# Substitutions in an antibody Fv against a sporulation repeat-containing protein

The target was a sporulation repeat-containing protein from the Pseudomonas syringae group.

Target sequence: MDANGLSISWSVQLASMSNRANADNLQKTLRTQGYNAYIRTADGVNRVFVGPLIERAEADRLRDQLDKQQKLKGIVVRFQPERG

Starting Fv, with VH and VL each numbered sequentially: VH: QVQLQQSDAELVKPGASVKISCKASGYTFTFFLIHWVKQKPEQGLEWIGYIFIGDGDTKYNEKFKGKATLTADKSSSTAYMQLNSLTSEDSAVYFCKMLRPTYWGQGTTLTVSS VL: DIVMTQSQKFMSTSLGNRVSVTCKASQNVGNFVAWFQQKPGQSPKTLIYSADIRASGVPDRFTGSGSGTDFTLTINNVQSEDLAEYFCQQSGNGILTFGGGTKLEIK

All structures and outcomes here were computed predictions, not measurements.

Mutant 1. The VH L33→P substitution in CDR-H1 decreased predicted affinity relative to the starting design, which remained the reference. Leucine had rested against target R31 and G34 and made a backbone hydrogen bond to target N36. With proline, no reliable pose emerged. Proline restricts the backbone and lacks an amide hydrogen, so it may have disturbed that bond as well as the packing.

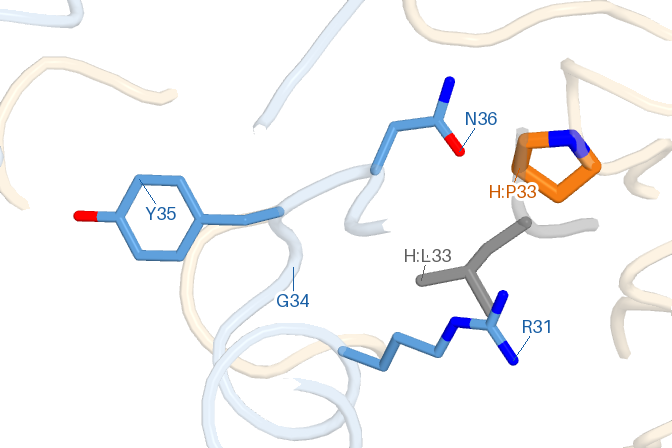
VH L33→P near target R31, G34 and N36, with the old side chain gray, the new one orange and target residues blue. Each close-up shows one of several predicted models, with close polar atoms joined by dashes; the discussion ignores those that don't recur across predictions.

Mutant 2. In CDR-L3, VL S91→I greatly boosted predicted binding. Serine had only grazed target T32 and Q33, whereas isoleucine packed against Q33. Elsewhere, VH Y50 and VH K59 gained contact with target T32, and VH T58 formed a backbone hydrogen bond to target K28. The larger, branched side chain probably filled a gap and helped both chains settle. This mutant became the reference.

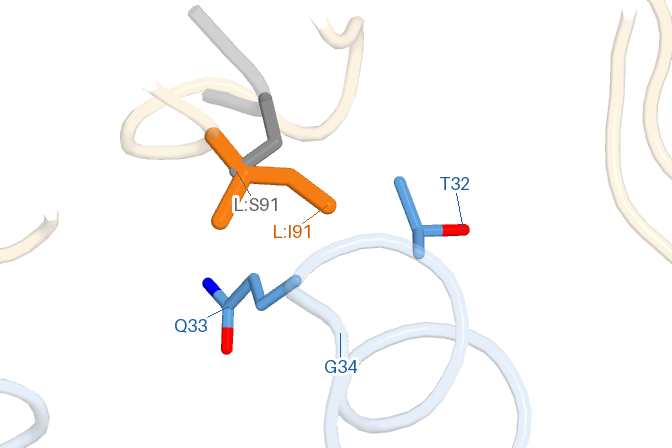
VL S91→I beside target T32, Q33 and G34.

Mutant 3. The substitutions were VH F31→E and VL N31→F, and the modelled hold on the target was tighter. Glutamate kept the old ring's contacts with target Y38 and F79, gave up target P52 and added a salt bridge to target R40. In CDR-L1, phenylalanine lay against target Q69, as asparagine had. The new charge pair was a plausible cause, although neither substitution was tested alone. Both were carried forward.

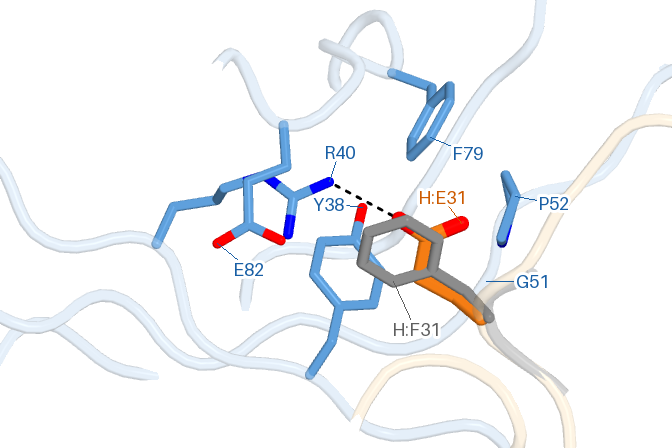
VH F31→E among target Y38, R40, P52 and F79.

Mutant 4. VH R100→H in CDR-H3 was expected to lower affinity sharply. Arginine had hydrogen-bonded to target Q65 and the backbone of target G34. Histidine retained only the packing on target Y35 and the backbone bond to target N36, presumably because it lacked arginine's reach. The contacts of VH Y50 with target T32 and VH T58 with target K28 also disappeared. The reference stood.

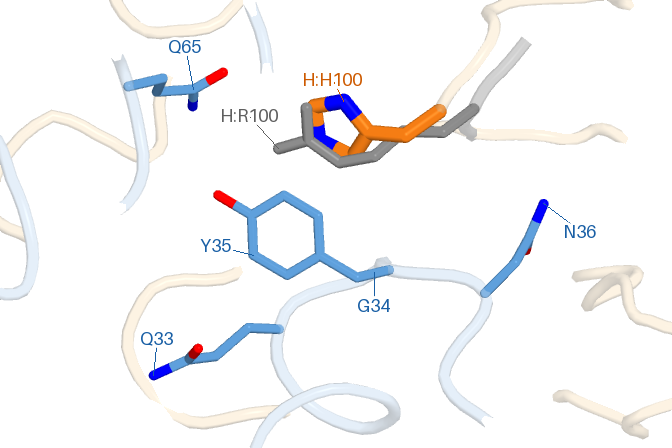
VH R100→H with target G34, Y35, N36 and Q65.

Mutant 5. The predicted effect of VH T30→S with VH R100→H was strongly unfavorable, and neither was kept. Neither residue at VH 30 touched the target steadily. Histidine packed against target G34 and Y35, but again lost the hydrogen bonds to target G34 and Q65, while VH E31 came close to the like-charged target E82. Given mutant 4, histidine alone could have accounted for the decline.

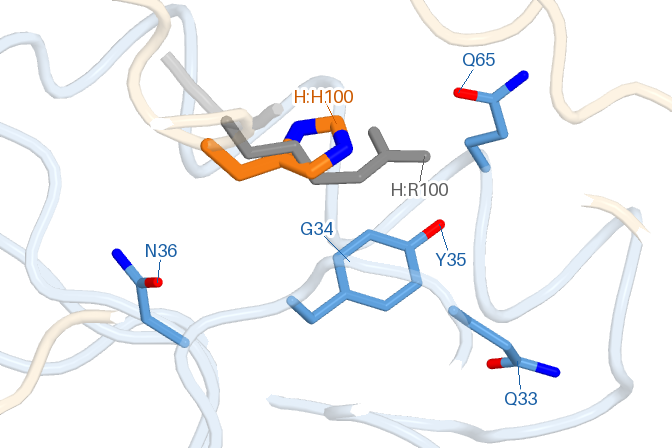
VH R100→H in mutant 5, near target Q33 through N36 and Q65.

Mutant 6. Together, VH F32→S and VL F32→Y greatly decreased predicted affinity and were dropped. VH 32 only brushed target N36 before and after. The VL phenylalanine had packed against target Y35 and Q70; tyrosine instead met target Q33 and hydrogen-bonded to Q70. VH F29 also lost target S9 and F79. Either the altered VL packing or a loss of internal support for CDR-H1 could have been responsible.

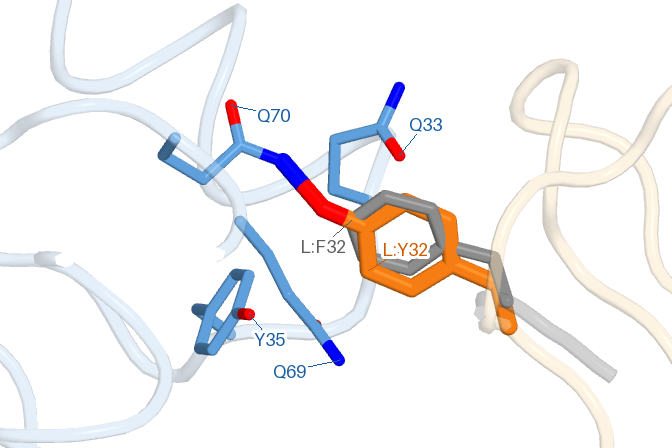
VL F32→Y among target Q33, Y35, Q69 and Q70.

Mutant 7. In CDR-H2, VH D55→G with VH D57→F severely reduced predicted binding. Both aspartates had formed salt bridges with target R31, and VH D57 also paired with target K28. The mutant could not be placed with confidence, so its contacts were unknown. Removing negative charge opposite this basic stretch of helix was a likely cause. Both aspartates stayed in the reference.

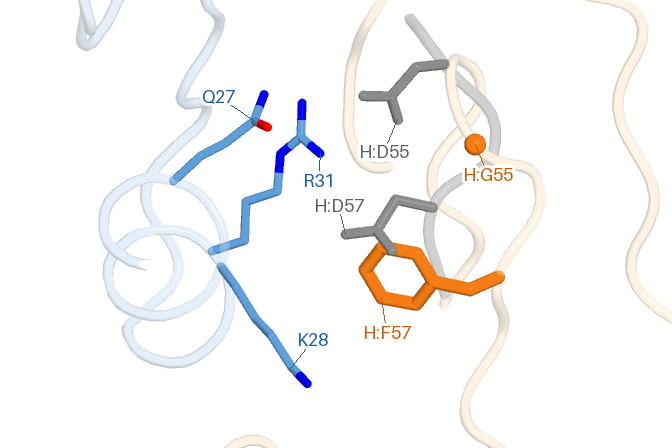
VH D55→G and VH D57→F opposite target Q27, K28 and R31.

Mutant 8. The substitutions were VH F52→Q and VH D57→Y, and the modelled hold was much looser. Phenylalanine had covered target R31, N36 and A37, while aspartate paired with target K28 and R31. No dependable pose remained. The pair removed an aromatic surface at one position and a charge at the other, so their costs could not be separated. Neither was retained.

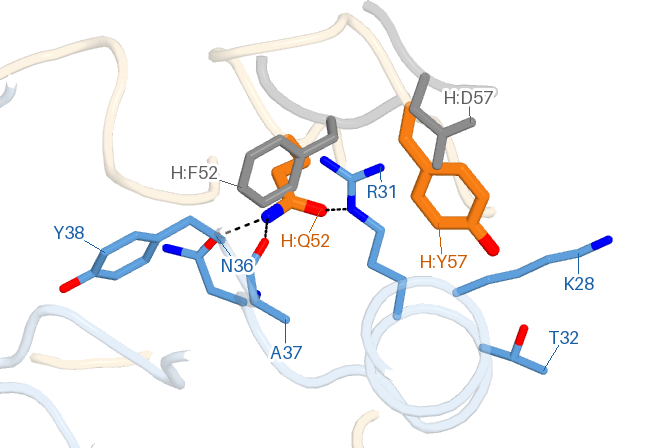
VH F52→Q and VH D57→Y near target K28, R31, N36 and A37.

Mutant 9. VH L33→N was expected to lower affinity greatly and was discarded. Leucine's packing against target R31 and G34 and its backbone bond to target N36 gave way to a glancing contact with N36. The pose shifted, and VH F29 left target S9, P52 and F79. Asparagine is close to leucine in size but polar, which suggested that nonpolar packing here helped position the loop.

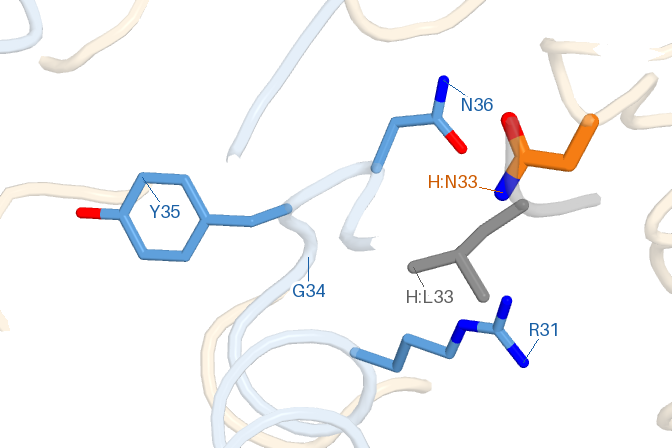
VH L33→N beside target R31, G34, Y35 and N36.

Mutant 10. The computed effect of VH F29→I with VH F52→E was strongly unfavorable, so the reference stood. In a shifted pose, isoleucine kept target P52 and F79 but exchanged target S9 and I54 for Y38. Glutamate formed a salt bridge with target R31 while losing the ring's contacts with target N36 and A37. An added charge pair apparently could not make up for the missing aromatic surfaces.

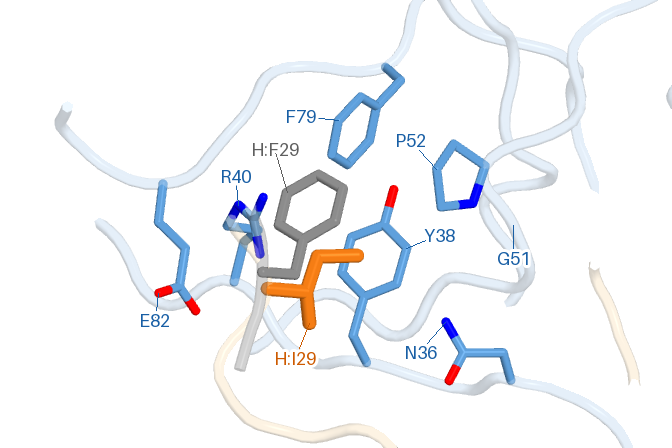
VH F29→I near target Y38, P52 and F79, with the old binder laid onto the new pose.

Mutant 11. Within CDR-H2, VH I53→N greatly decreased predicted affinity and was not kept. Isoleucine had made no steady contact with the target, and the mutant had no trustworthy pose, so contacts did not explain the result. The side chain may have supported the loop that presented VH F52, D55 and D57.

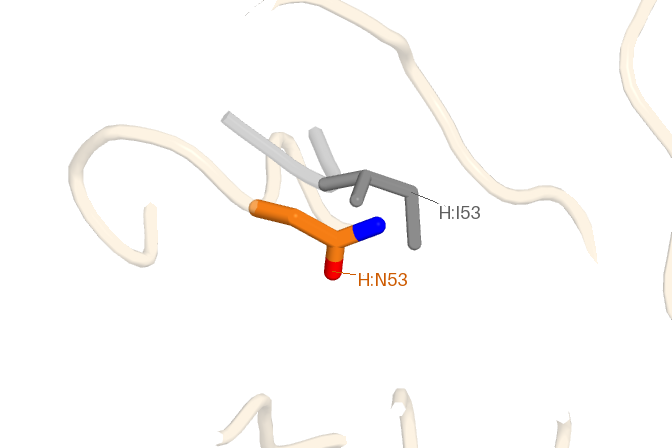
VH I53→N, with no target residue close enough to be drawn.

Mutant 12. VH R100→E reduced predicted binding, and arginine was retained. Glutamate preserved the backbone bond to target N36 but lost the packing on target Y35 and the hydrogen bonds to target G34 and Q65. VL F32 also lost target Q70. Like histidine, glutamate seemed unable to replace a long hydrogen-bond donor, although reversing the charge cost less than histidine had.

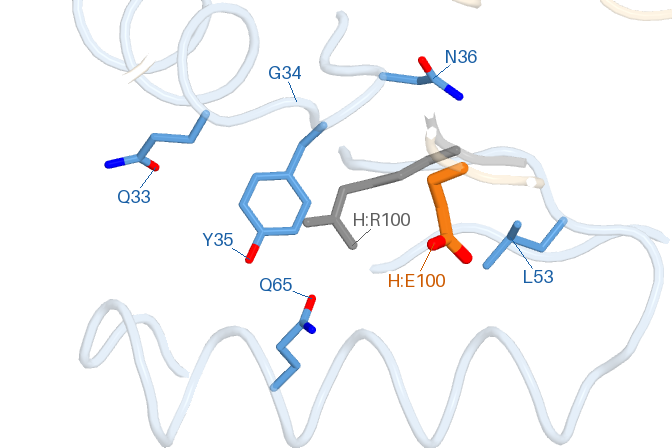
VH R100→E with target G34, Y35, N36 and Q65.

Mutant 13. The substitution was VH D55→S, and the modelled hold was far looser. Aspartate had formed a salt bridge with target R31; with serine, no convincing pose was found. Because VH D57 was still present, this single change suggested that the neighboring acid could not compensate and that a neutral polar group was insufficient. The reference was unchanged.

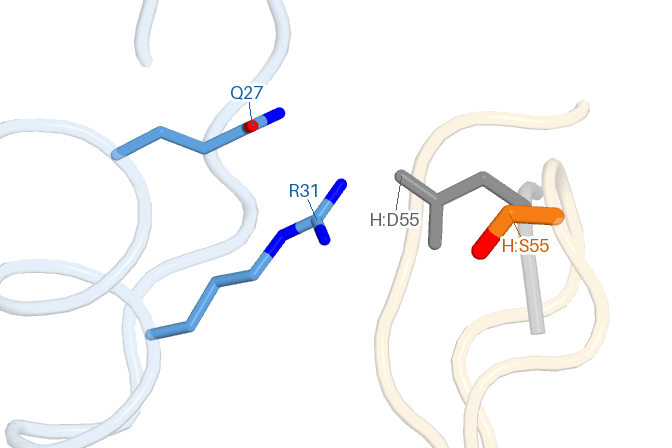
VH D55→S opposite target Q27 and R31.

Mutant 14. VH L33→G was expected to lower affinity steeply and was set aside. The backbone bond to target N36 survived, but packing against target R31 and G34 vanished. VH Y50 also lost target R31 and T32, and VH F52 lost target A37. Taken with proline and asparagine, glycine suggested that the position needed leucine's nonpolar bulk and shape in addition to the backbone bond.

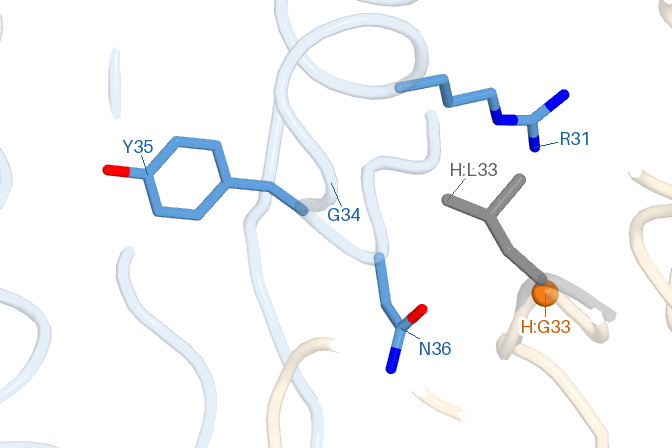
VH L33→G near target R31, G34, Y35 and N36.

Mutant 15. The predicted effect of VH F29→I with VL G94→H was unfavorable, and neither was adopted. Isoleucine held target P52 and F79 but no longer reached target S9 and I54. Histidine packed against target T32, which glycine had scarcely touched, and VH E31 approached the acidic target E82. As in mutant 10, losing the ring at VH 29 may have hurt, but that substitution was never isolated.

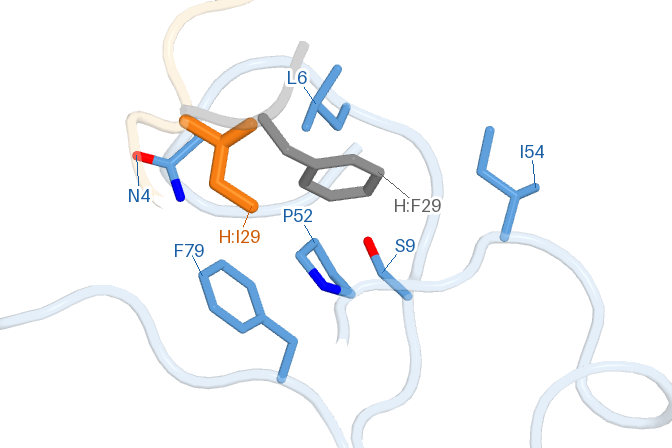
VH F29→I among target S9, P52, I54 and F79.

Mutant 16. Within CDR-H3, VH L99→M did not appreciably alter predicted affinity. Both side chains made only marginal contact with target G34, so exchanging one nonpolar residue for another of similar size probably changed little at the interface. The reference kept leucine.

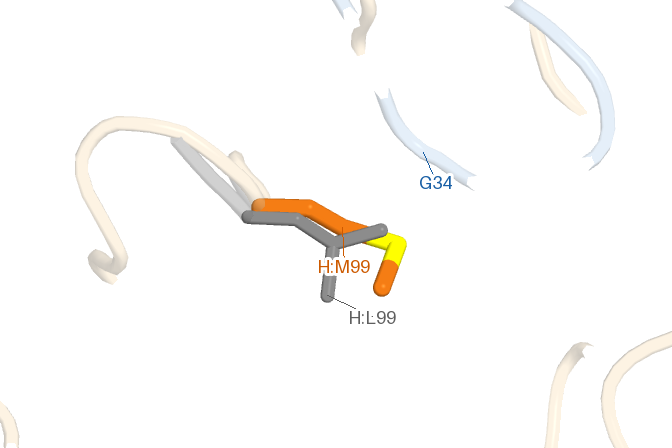
VH L99→M beside target G34.

Mutant 17. In CDR-L1, VL F31→T boosted predicted binding and was carried forward. Phenylalanine had leaned against target Q69, whereas threonine hydrogen-bonded to it. A small hydroxyl-bearing side chain plausibly suited the glutamine amide better than a large ring did. The original asparagine had also bonded to target Q69 in the starting design, but it was never compared directly with threonine.

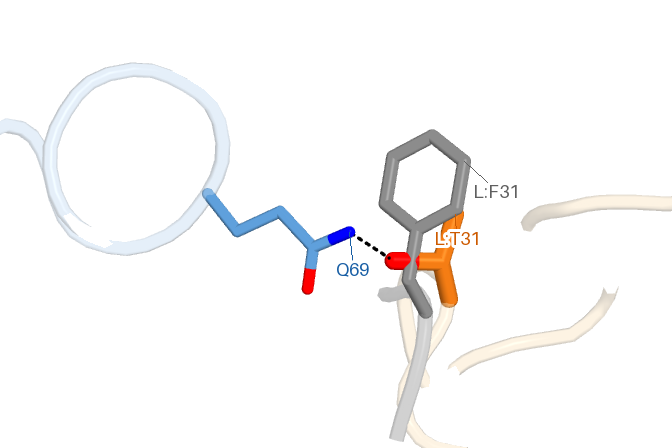
VL F31→T beside target Q69.

Mutant 18. The substitution was VH Y50→Q in CDR-H2, and the modelled hold was looser than that of the new reference. Tyrosine had packed against target R31 and T32, which glutamine hardly reached, and VH K59 also lost target T32. The broad, rigid ring probably offered a surface that a flexible amide could not. Tyrosine was retained.

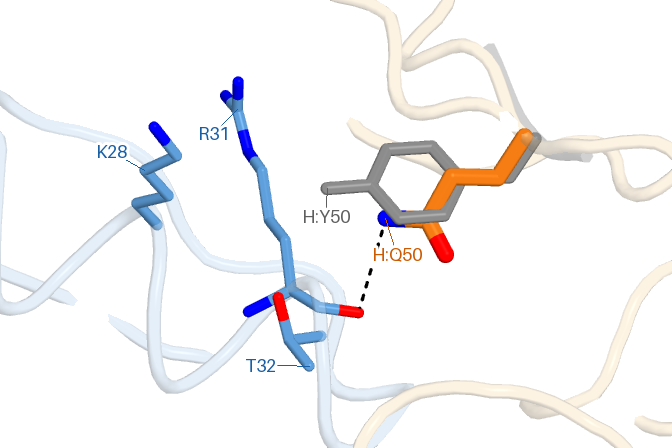
VH Y50→Q near target K28, R31 and T32.

The best design overall was mutant 17, which differed from the start by VH F31→E, VL N31→T and VL S91→I. It was predicted to bind far better than the starting Fv, and its interface was modelled with confidence.

Final sequence: VH: QVQLQQSDAELVKPGASVKISCKASGYTFTEFLIHWVKQKPEQGLEWIGYIFIGDGDTKYNEKFKGKATLTADKSSSTAYMQLNSLTSEDSAVYFCKMLRPTYWGQGTTLTVSS VL: DIVMTQSQKFMSTSLGNRVSVTCKASQNVGTFVAWFQQKPGQSPKTLIYSADIRASGVPDRFTGSGSGTDFTLTINNVQSEDLAEYFCQQIGNGILTFGGGTKLEIK

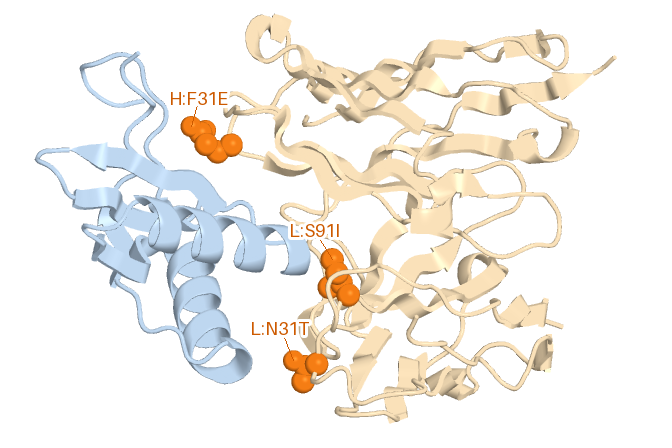
The whole final complex, with the target pale blue, the binder pale orange and side chains that differ from the start as orange spheres.

Against the target helix bearing K28, R31 and T32, the predictions favored negative charge together with close packing: aspartates at VH 55 and 57, aromatic rings at VH 50 and 52, and leucine at VH 33. Single substitutions supported VH 33, 50 and 55, while the evidence for VH 52 and 57 came only from pairs. At VH 100 the predictions favored arginine, long enough to lie on target Y35 and bond to target Q65. Both VH 33 and VH 100 made backbone hydrogen bonds to target N36.

On VL, the predictions favored a branched nonpolar residue at 91 against target Q33 and a small hydrogen-bonding residue at 31 facing target Q69. Paired substitutions gave more tentative support to phenylalanine at VH 29 over target P52, I54 and F79, glutamate at VH 31 beside target R40, and phenylalanine at VL 32 against target Y35. A framework salt bridge from VH K74 to target E82 went untested.

The changes to avoid, on these predictions, were neutralizing the CDR-H2 acids, replacing the contacting rings at VH 29, 50 and 52, shortening VH R100, and giving up the nonpolar bulk of VH L33 or of VH I53, which mattered even without steady contact with the target.